Researcher: Two sequences to start from. The target is ribosomal RNA large subunit methyltransferase E from Pseudomonadota, possibly one domain of it: MTTATAKPKKKKIQKHNTKFENKKLSTSSRRYLERQAGDVWSEKARKEGYRSRAAYKIAFIDDKHNLIRAGRKVVDLGAAPGGWSQYAARKLGSKAGIIALDKLEMETVNNVTFIQGDFNDEAVFEHLLTLCPDGVDVVLSDLAPETSGVANLDHLRSIQLCEMALDFALRTLRPGGDFVCKIFMGGEEKKFMESLRQHFEKSKFEKPEASRAESKEVFIVATGFKG
The binder is a nanobody, numbered straight along the chain: EVKLVESGGGLVQPGGSLRLSCAASGSILSTYTMGWYRQTPGKQRDLVADITFIGITNYGDSVKGRFTISRDNTKNTVYLQMNSLKPEDTAVYYCYGKRFFSNPYWGQGTQVTVSS

Predicted structure:
């Protein structure tokens, strides 16, 4: 039999041109406008050559905390399709020391070393450690569970991924290094924060502008690894 | 290699208390989830309690409110405070430790007997 090829596709065609400040709008009109605002970030990513809006999430965090700067080596966990790695590589230039990991394939990003593997696989975790023999300065994690639709379950799974990323960070960060991880809010994030303060001088929650407002997604930024 | 050493088991009267300890040695990391299962003859092991490295706890339904799990990450040790003990709590208690989604490591078990 012949193989099917392309099928017609839908495009996002609406350009956002109204304000959220109009409180008189119906609930369905508000939802439409919020979706259009989210499409603005995706459209901006396309125009600026980023593979996803996620680039603007890390840019927001980095603008506030100055994590990615000259001379720093960066690990990007959960990197595909590559937005965070693209941001870091653009900021660091040709001397970038960036290692990215994801179970999904990712197109090459200049100056980024990509490892395809599942971070939950112990052999992959150990391999990544061998690539960082002198330590690193920044560990970034955009790891997230597949969304189940049950908020408490998604929250607990996100915590487990953050604990895995923290385990890697504790083994590889140089003194003064920084850690960022995505978490879905749900009640146990305060305990994770308390744990971070044992190892880092400061920790904060950040909600980037490029994150959808209704999302439970928040980022934890821990700075000043104590060694 | 990870080694788990339980202590604190024994004979206690109903209504009494007992504190179990499980010390981990070897290359275990503070990020392991650690805890306890128990087993009576002819039955499968049942979760008693576990605790993640950041302190998130999980309890079996039959022990909620009576047992408390805690950990000391500086000693790689987990504790199970067992209060208001009942004859039904009689079992071999096994310490376990696991790294996230991997297979757990198990201790050899310690007997707890609740009898008048």
């Amino acid at each position: 039999m012949t193989t099917a090829t392309a099928k017609p596709k839908k495009k996002k065609i609406q350009k956002h041109n109204t304000k959220f400040e109009n409180k008189k709008l119906s609930t369905s009109s508000r939802r439409y406008l919020e979706r259009q605002a989210g499409d603005v970030w995706s459209e901006k990513a396309r125009k600026e050559g980023y593979r996803s809006r996620a680039a603007y999430k890390i840019a927001f965090i980095d603008d506030k905390h100055n994590l990615i700067r000259a001379g720093r080596k960066v690990v990007d966990l959960g990197a595909a399709p590559g937005g965070w790695s693209q941001y870091a590589a653009r900021k660091l230039g040709s001397k970038a020391g960036i290692i990215a990991l994801d179970k999904l394939e990712m197109e090459t990003v200049n100056n980024v070393t990509f490892i395809q593997g599942d971070f939950n696989d112990e052999a992959v975790f150990e391999h990544l450690l061998t690539l960082c023999p002198d330590g690193v300065d920044v560990v970034l994690s955009d790891l997230a569970p597949e969304t189940s639709g049950v908020a408490n379950l998604d929250h607990l799974r996100s915590i487990q991924l953050c604990e895995m990323a923290l385990d890697f960070a504790l083994r590889t960060l140089r003194p003064g290094g920084d850690f960022v991880c995505k978490i879905f809010m749900g009640g146990e994030e305060k305990k994770f924060m308390e744990s971070l303060r044992q190892h880092f001088e400061k920790s904060k929650f950040e909600k980037p502008e490029a994150s959808r407002a209704e999302s439970k997604e928040v980022f934890i930024v821990a700075t000043g690894f104590k060694g | 290699e990870v080694k788990l050493v339980e202590s604190g088991g024994g004979l206690v009267q109903p209504g009494g208390s007992l504190r179990l300890s499980c010390a981990a040695s070897g290359s275990i990391l503070s990020t392991y989830t650690m805890g306890w299962y128990r087993q009576t003859p002819g039955k499968q092991r049942d979760l008693v309690a576990d605790i993640t490295f950041i302190g998130i706890t999980n309890y079996g339904d039959s022990v909620k409110g009576r047992f408390t799990i805690s950990r000391d990450n500086t000693k790689n040790t987990v504790y199970l405070q067992m209060n208001s003990l009942k004859p039904e709590d009689t079992a071999v208690y096994y310490c376990y430790g696991k790294r996230f989604f991997s297979n757990p490591y198990w201790g050899q078990g310690t007997q707890v007997t609740v009898s008048s």
Where does it sit on the target?

Modeller: On a patch built mostly from helices, plus a short loop around N120 and D121. The patch mixes greasy residues such as F125, L161 and M164 with acidic ones such as E122, E163 and D167, and has a few basic ones, including R157 and R171. In the starting model, the binder's T31 in CDR1 touches D167. In CDR2, T52 hydrogen-bonds to E163, F53 and I54 lie against greasy and charged residues, and I56 rests on E188. In CDR3, F100 covers E163, M164 and D167, F101 meets N120 and M164, and R99 sits near R171, a like charge.

Researcher: How far can these statements be trusted?

Modeller: Everything here, structures and outcomes alike, is computed: a model scores each interface, and nothing has been measured in a laboratory. Each design is compared with the working design, the best so far, and replaces it only if predicted to be better.

Researcher: The first design makes I28T and L29F in CDR1 and T52F in CDR2. How does it fare?

Modeller: It is predicted to bind better, so all three changes are carried forward. T52 had one hydrogen bond to the target's E163; F52 lies across L156, I159, Q160 and E163. That broader aromatic contact probably helps, though the three changes are not separated. T28 and F29 gain little contact here, and F53 loses its touch on L166.

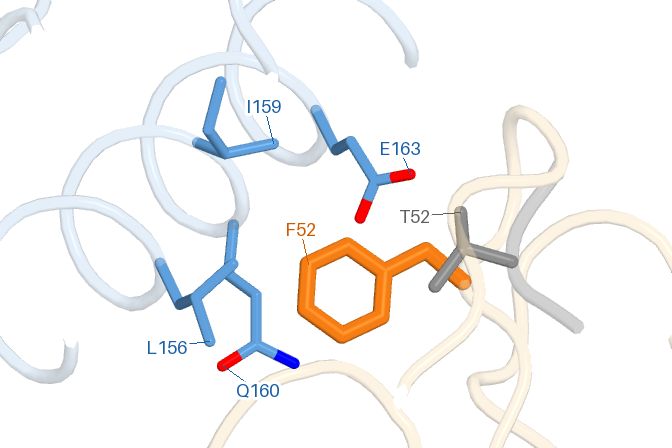
T52F in close-up, old side chain gray and new one orange, with the target's L156, I159, Q160 and E163 in blue. Each close-up shows one of several predicted models, with close polar atoms joined by dashes; the discussion ignores those that don't recur across predictions.

Researcher: Next come two CDR3 changes, F100Y and P104A. What is the prediction?

Modeller: This design, too, is predicted to bind better, and it becomes the working design. F100 lay on the target's E163 and M164; Y100 instead meets P145, R157, Q160 and L161, a wider contact that may account for the gain. Residue 104 has no steady contact before or after. Elsewhere, T28 now hydrogen-bonds to E122, and the backbone of S30 does so to D167.

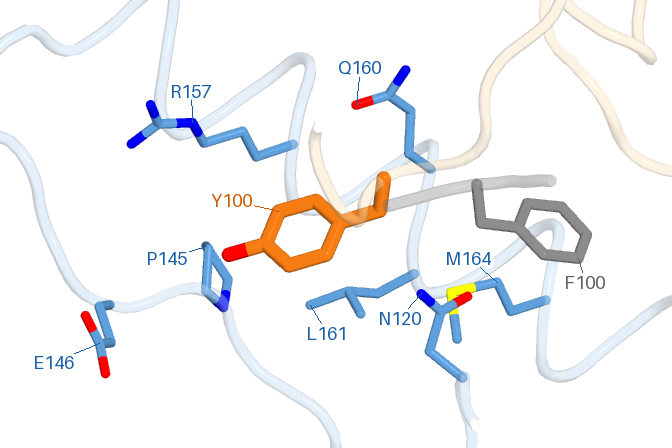
F100Y in close-up, with the target's N120, P145, E146, R157, Q160, L161 and M164.

Researcher: Now two acidic residues: F29D in CDR1 and G55D in CDR2. Are they accepted?

Modeller: No, the pair is predicted to be severely damaging, and the working design stands. F29 packed against the target's E122 and F125, and D29 has no steady contact. An acid facing this acidic patch is likely unwelcome. D55 does gain a backbone hydrogen bond to K191, and Y32 gains one to D167, but the whole pose shifts and T28 loses its contacts with E122 and E126.

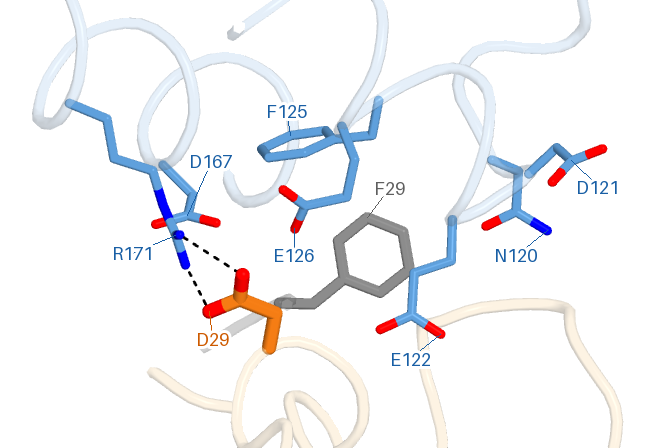
F29D in close-up, with the target's N120, D121, E122, F125, E126, D167 and R171.

Researcher: What about T28F, F52N and Y100F, one change in each loop?

Modeller: Together they are predicted to be strongly damaging, so none is kept. In the working design T28 hydrogen-bonds to E122 and E126, F52 covers L156, I159, Q160 and E163, and Y100 covers P145, R157, Q160 and L161. The variant's placement is too uncertain to read new contacts from. Asparagine is smaller and has no ring, so lost packing at 52 is one plausible cause, but the trio cannot be untangled.

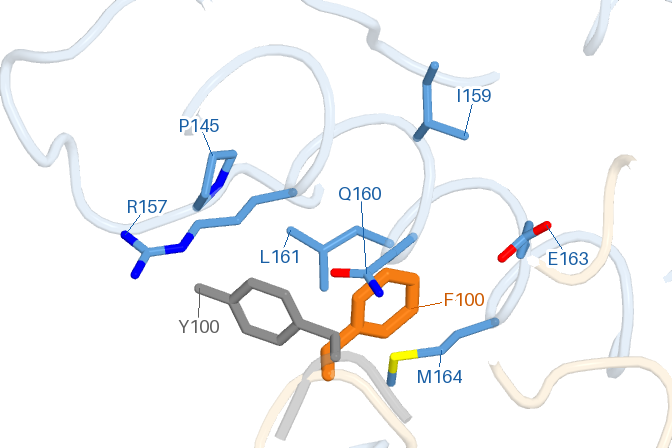
Y100F in close-up, the variant laid onto the earlier pose, with the target's P145, R157, I159, Q160, L161, E163 and M164.

Researcher: And T28P with Y100G?

Modeller: This design is predicted to bind worse, though the drop is less steep than in the previous design. P28 keeps only a faint contact with R171, and G100 only glancing ones with N120, Q160 and M164. Glycine has no side chain to replace the tyrosine's packing, which likely costs something. F29 also lets go of E122 and F125. New contacts from R99 to F125 and from F101 to N120 and L161 do not make up for it in the prediction.

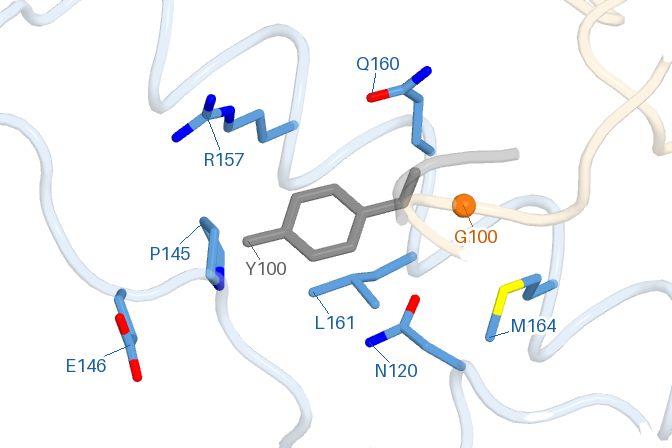
Y100G in close-up, with the target's N120, P145, E146, R157, Q160, L161 and M164.

Researcher: The next design combines F53Y and I56K in CDR2 with Y100L in CDR3. Does it hold up?

Modeller: It is predicted to be heavily damaging, and the working design is unchanged. F53 offers a backbone hydrogen bond to E163, I56 rests on I159 and E188, and Y100 has the contacts already described. The variant's pose is not predicted with confidence. By charge alone, a lysine near E188 might look favorable, so the contacts do not explain this result, and no single change can be blamed.

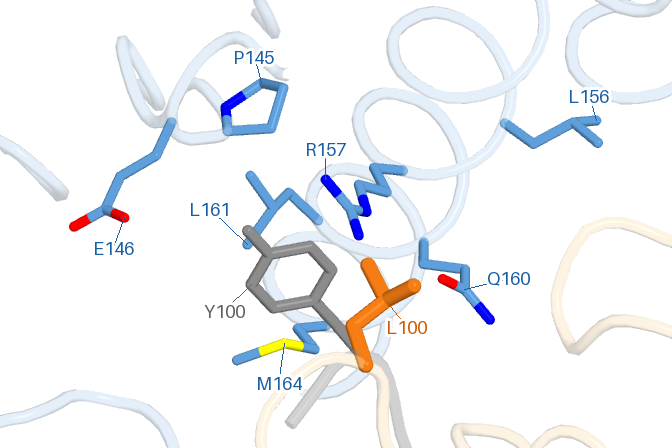
Y100L in close-up, the variant laid onto the earlier pose, with the target's P145, E146, L156, R157, Q160, L161 and M164.

Researcher: Back to CDR1, with T28Y and F29N. What happens?

Modeller: The pair is predicted to be damaging. Y28 finds no steady partner where T28 had several, and N29 only grazes R171 where F29 packed on E122 and F125. Asparagine lacks the ring that lay against F125, a likely part of the loss. Contacts from S30 to D167, T31 to E163 and R99 to M164 disappear as well.

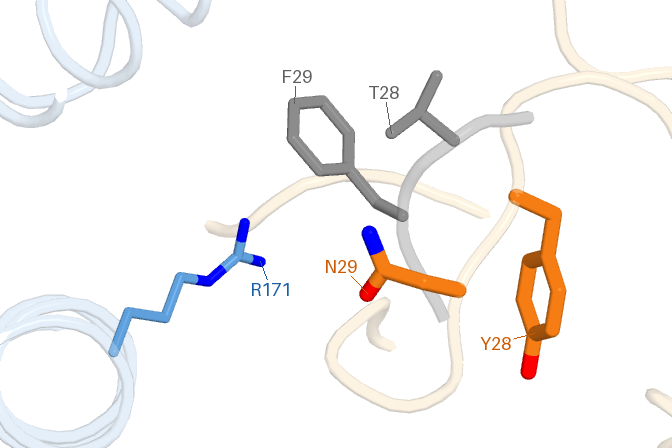
T28Y and F29N in close-up, the old binder laid onto the new pose, with the target's R171.

Researcher: Then one change per loop: S27D, F53L and F101D. Better or worse?

Modeller: Neither; the trio is predicted to be tolerated, scoring about level with the working design, so it is not carried forward. L53 keeps the backbone hydrogen bond to E163, and D101 makes one to N120. D27 sits near E122 and E126, all of them acidic, and T28 loses its contacts there. New contacts from F29 to R171 and from Y32 to M164 and D167 may offset that.

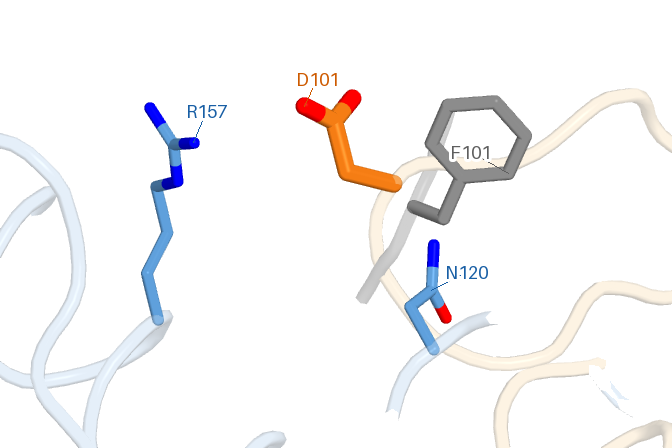
F101D in close-up, with the target's N120 and R157.

Researcher: How do T31E, F52L and F101V do together?

Modeller: They are predicted to be very damaging. T31 packs on E163 and D167 and hydrogen-bonds to D167, F52 has its broad aromatic contact, and F101 makes only slight contact with N120. The model gives no trustworthy placement for the variant. A glutamate at 31 would put a negative charge beside two others, which probably hurts, but the share of each change is unknown.

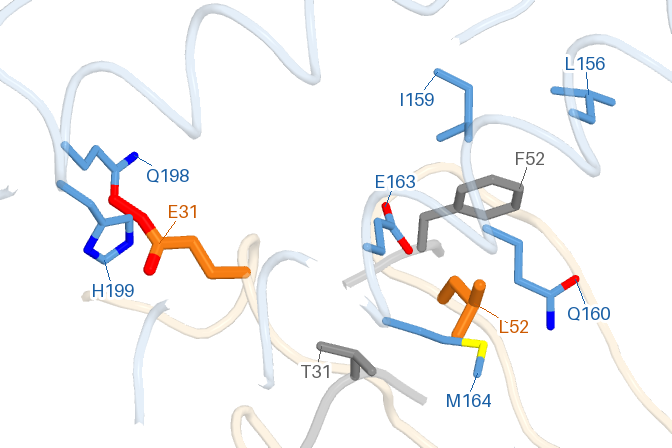
T31E and F52L in close-up, with the target's L156, I159, Q160, E163, M164, Q198 and H199.

Researcher: T28P returns, now with T31D. Any difference?

Modeller: The pair is predicted to be strongly damaging, a steeper fall than T28P showed alongside Y100G. Again the pose is uncertain. Aspartate at 31 raises the same concern as glutamate: it would likely be repelled by E163 and D167.

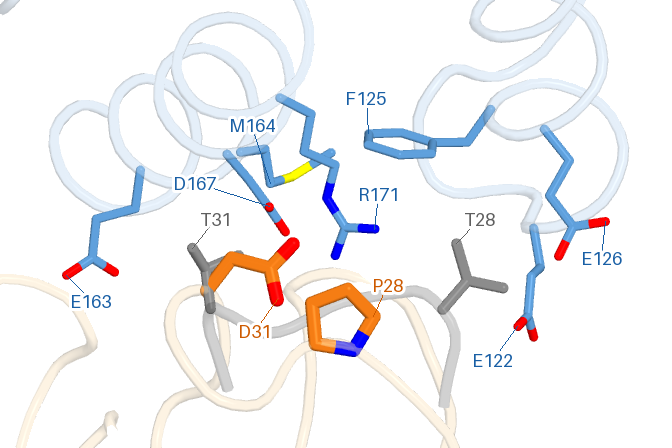
T28P and T31D in close-up, the variant laid onto the earlier pose, with the target's E122, F125, E126, E163, M164, D167 and R171.

Researcher: Next, S30I, F52Y and Y100L, with leucine at 100 for a second time. What does the model say?

Modeller: This design is predicted to bind better, and all three changes join the working design. I30 keeps the backbone hydrogen bond to D167. Y52 still packs on I159, Q160 and E163, while L100 stays on R157, Q160 and L161 and adds a backbone hydrogen bond to N120. Keeping an aromatic ring at 52 and a greasy side chain at 100 probably preserves the packing. T31 also gains a hydrogen bond to the backbone of E163.

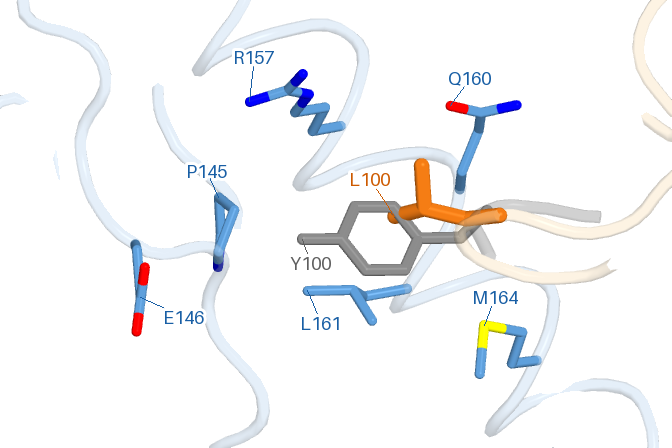
Y100L in close-up, with the target's P145, E146, R157, Q160, L161 and M164.

Researcher: From there, Y52Q and L100S. Can polar residues take over?

Modeller: Not by this prediction: the pair is strongly damaging. Q52 hydrogen-bonds to E163 but no longer packs on I159, and S100 bonds to Q160 but gives up R157 and L161. The new hydrogen bonds probably do not repay the lost packing. F53 also loses its backbone bond to E163.

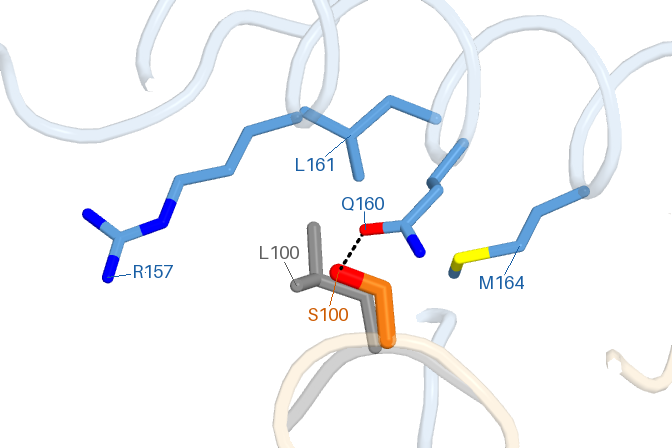
L100S in close-up, with the target's R157, Q160, L161 and M164.

Researcher: What of F29M, Y32I and L100K?

Modeller: They are predicted to be severely damaging together. F29 now touches N120, E122, F125 and D167, Y32 only brushes E122, and L100 packs beside R157. No reliable pose emerges for the variant. A lysine near R157 sets two positive charges close together, a likely problem, though the other changes may contribute.

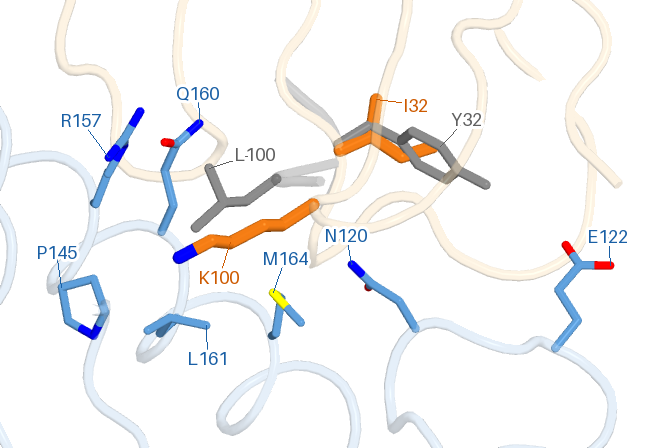
Y32I and L100K in close-up, the variant laid onto the earlier pose, with the target's N120, E122, P145, R157, Q160, L161 and M164.

Researcher: And T28I, F29L and L100F, which restore three residues of the starting design?

Modeller: That design is predicted to be highly damaging as well, and its pose is uncertain. T28 hydrogen-bonds to E126, F29 packs on F125 and its neighbors, and L100 covers R157, Q160 and L161. Leucine at 29 gives up the aromatic ring, which may matter, but the three are not separated.

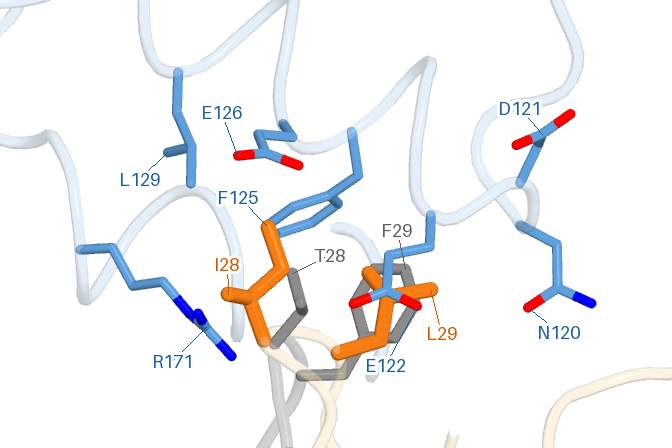
T28I and F29L in close-up, with the target's N120, D121, E122, F125, E126, L129 and R171.

Researcher: Which design stands at the end?

Modeller: The one with S30I, F52Y and Y100L remains the best. From the start it differs by I28T, L29F, S30I, T52Y, F100L and P104A, and it is predicted to bind far better, with moderate confidence in the interface. Its sequence: EVKLVESGGGLVQPGGSLRLSCAASGSTFITYTMGWYRQTPGKQRDLVADIYFIGITNYGDSVKGRFTISRDNTKNTVYLQMNSLKPEDTAVYYCYGKRLFSNAYWGQGTQVTVSS

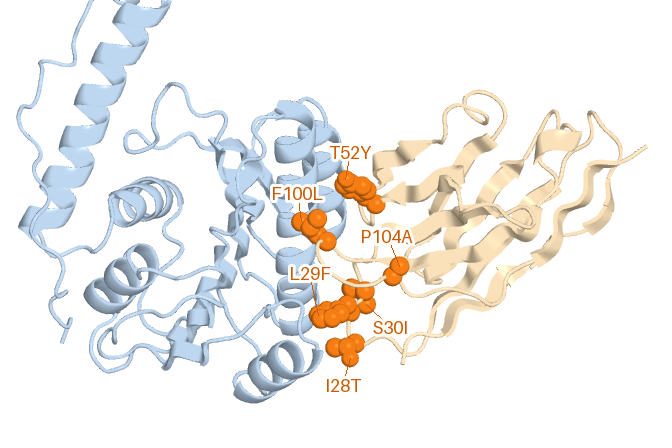
The whole final complex, target pale blue and binder pale orange, with the side chains that differ from the start as orange spheres.

Researcher: So what does this target want from a binder?

Modeller: The predictions favor an aromatic residue at 52, lying over I159, Q160 and E163: phenylalanine and tyrosine appear in improved designs, while asparagine, leucine and glutamine appear only in damaging ones. At 29 they favor phenylalanine near F125; aspartate, asparagine, methionine and leucine all come with losses.

At 100, a side chain that packs on R157, Q160 and L161 seems best. Tyrosine and leucine both occur in gains, but leucine also occurs in a failure, so its company matters. Glycine, serine and lysine fare badly.

At 31, keep threonine beside E163 and D167 and avoid acids. Threonine at 28 looks safest, yet one tolerated design loses its bonds to E122 and E126, so those bonds may not be essential. Position 53 seems to accept leucine, with its backbone still bonding to E163. In the final model I54 packs on I159 and F192, and R99 forms a salt bridge with D167, but neither was varied. Since every design changed several residues at once, these are leanings to test one change at a time.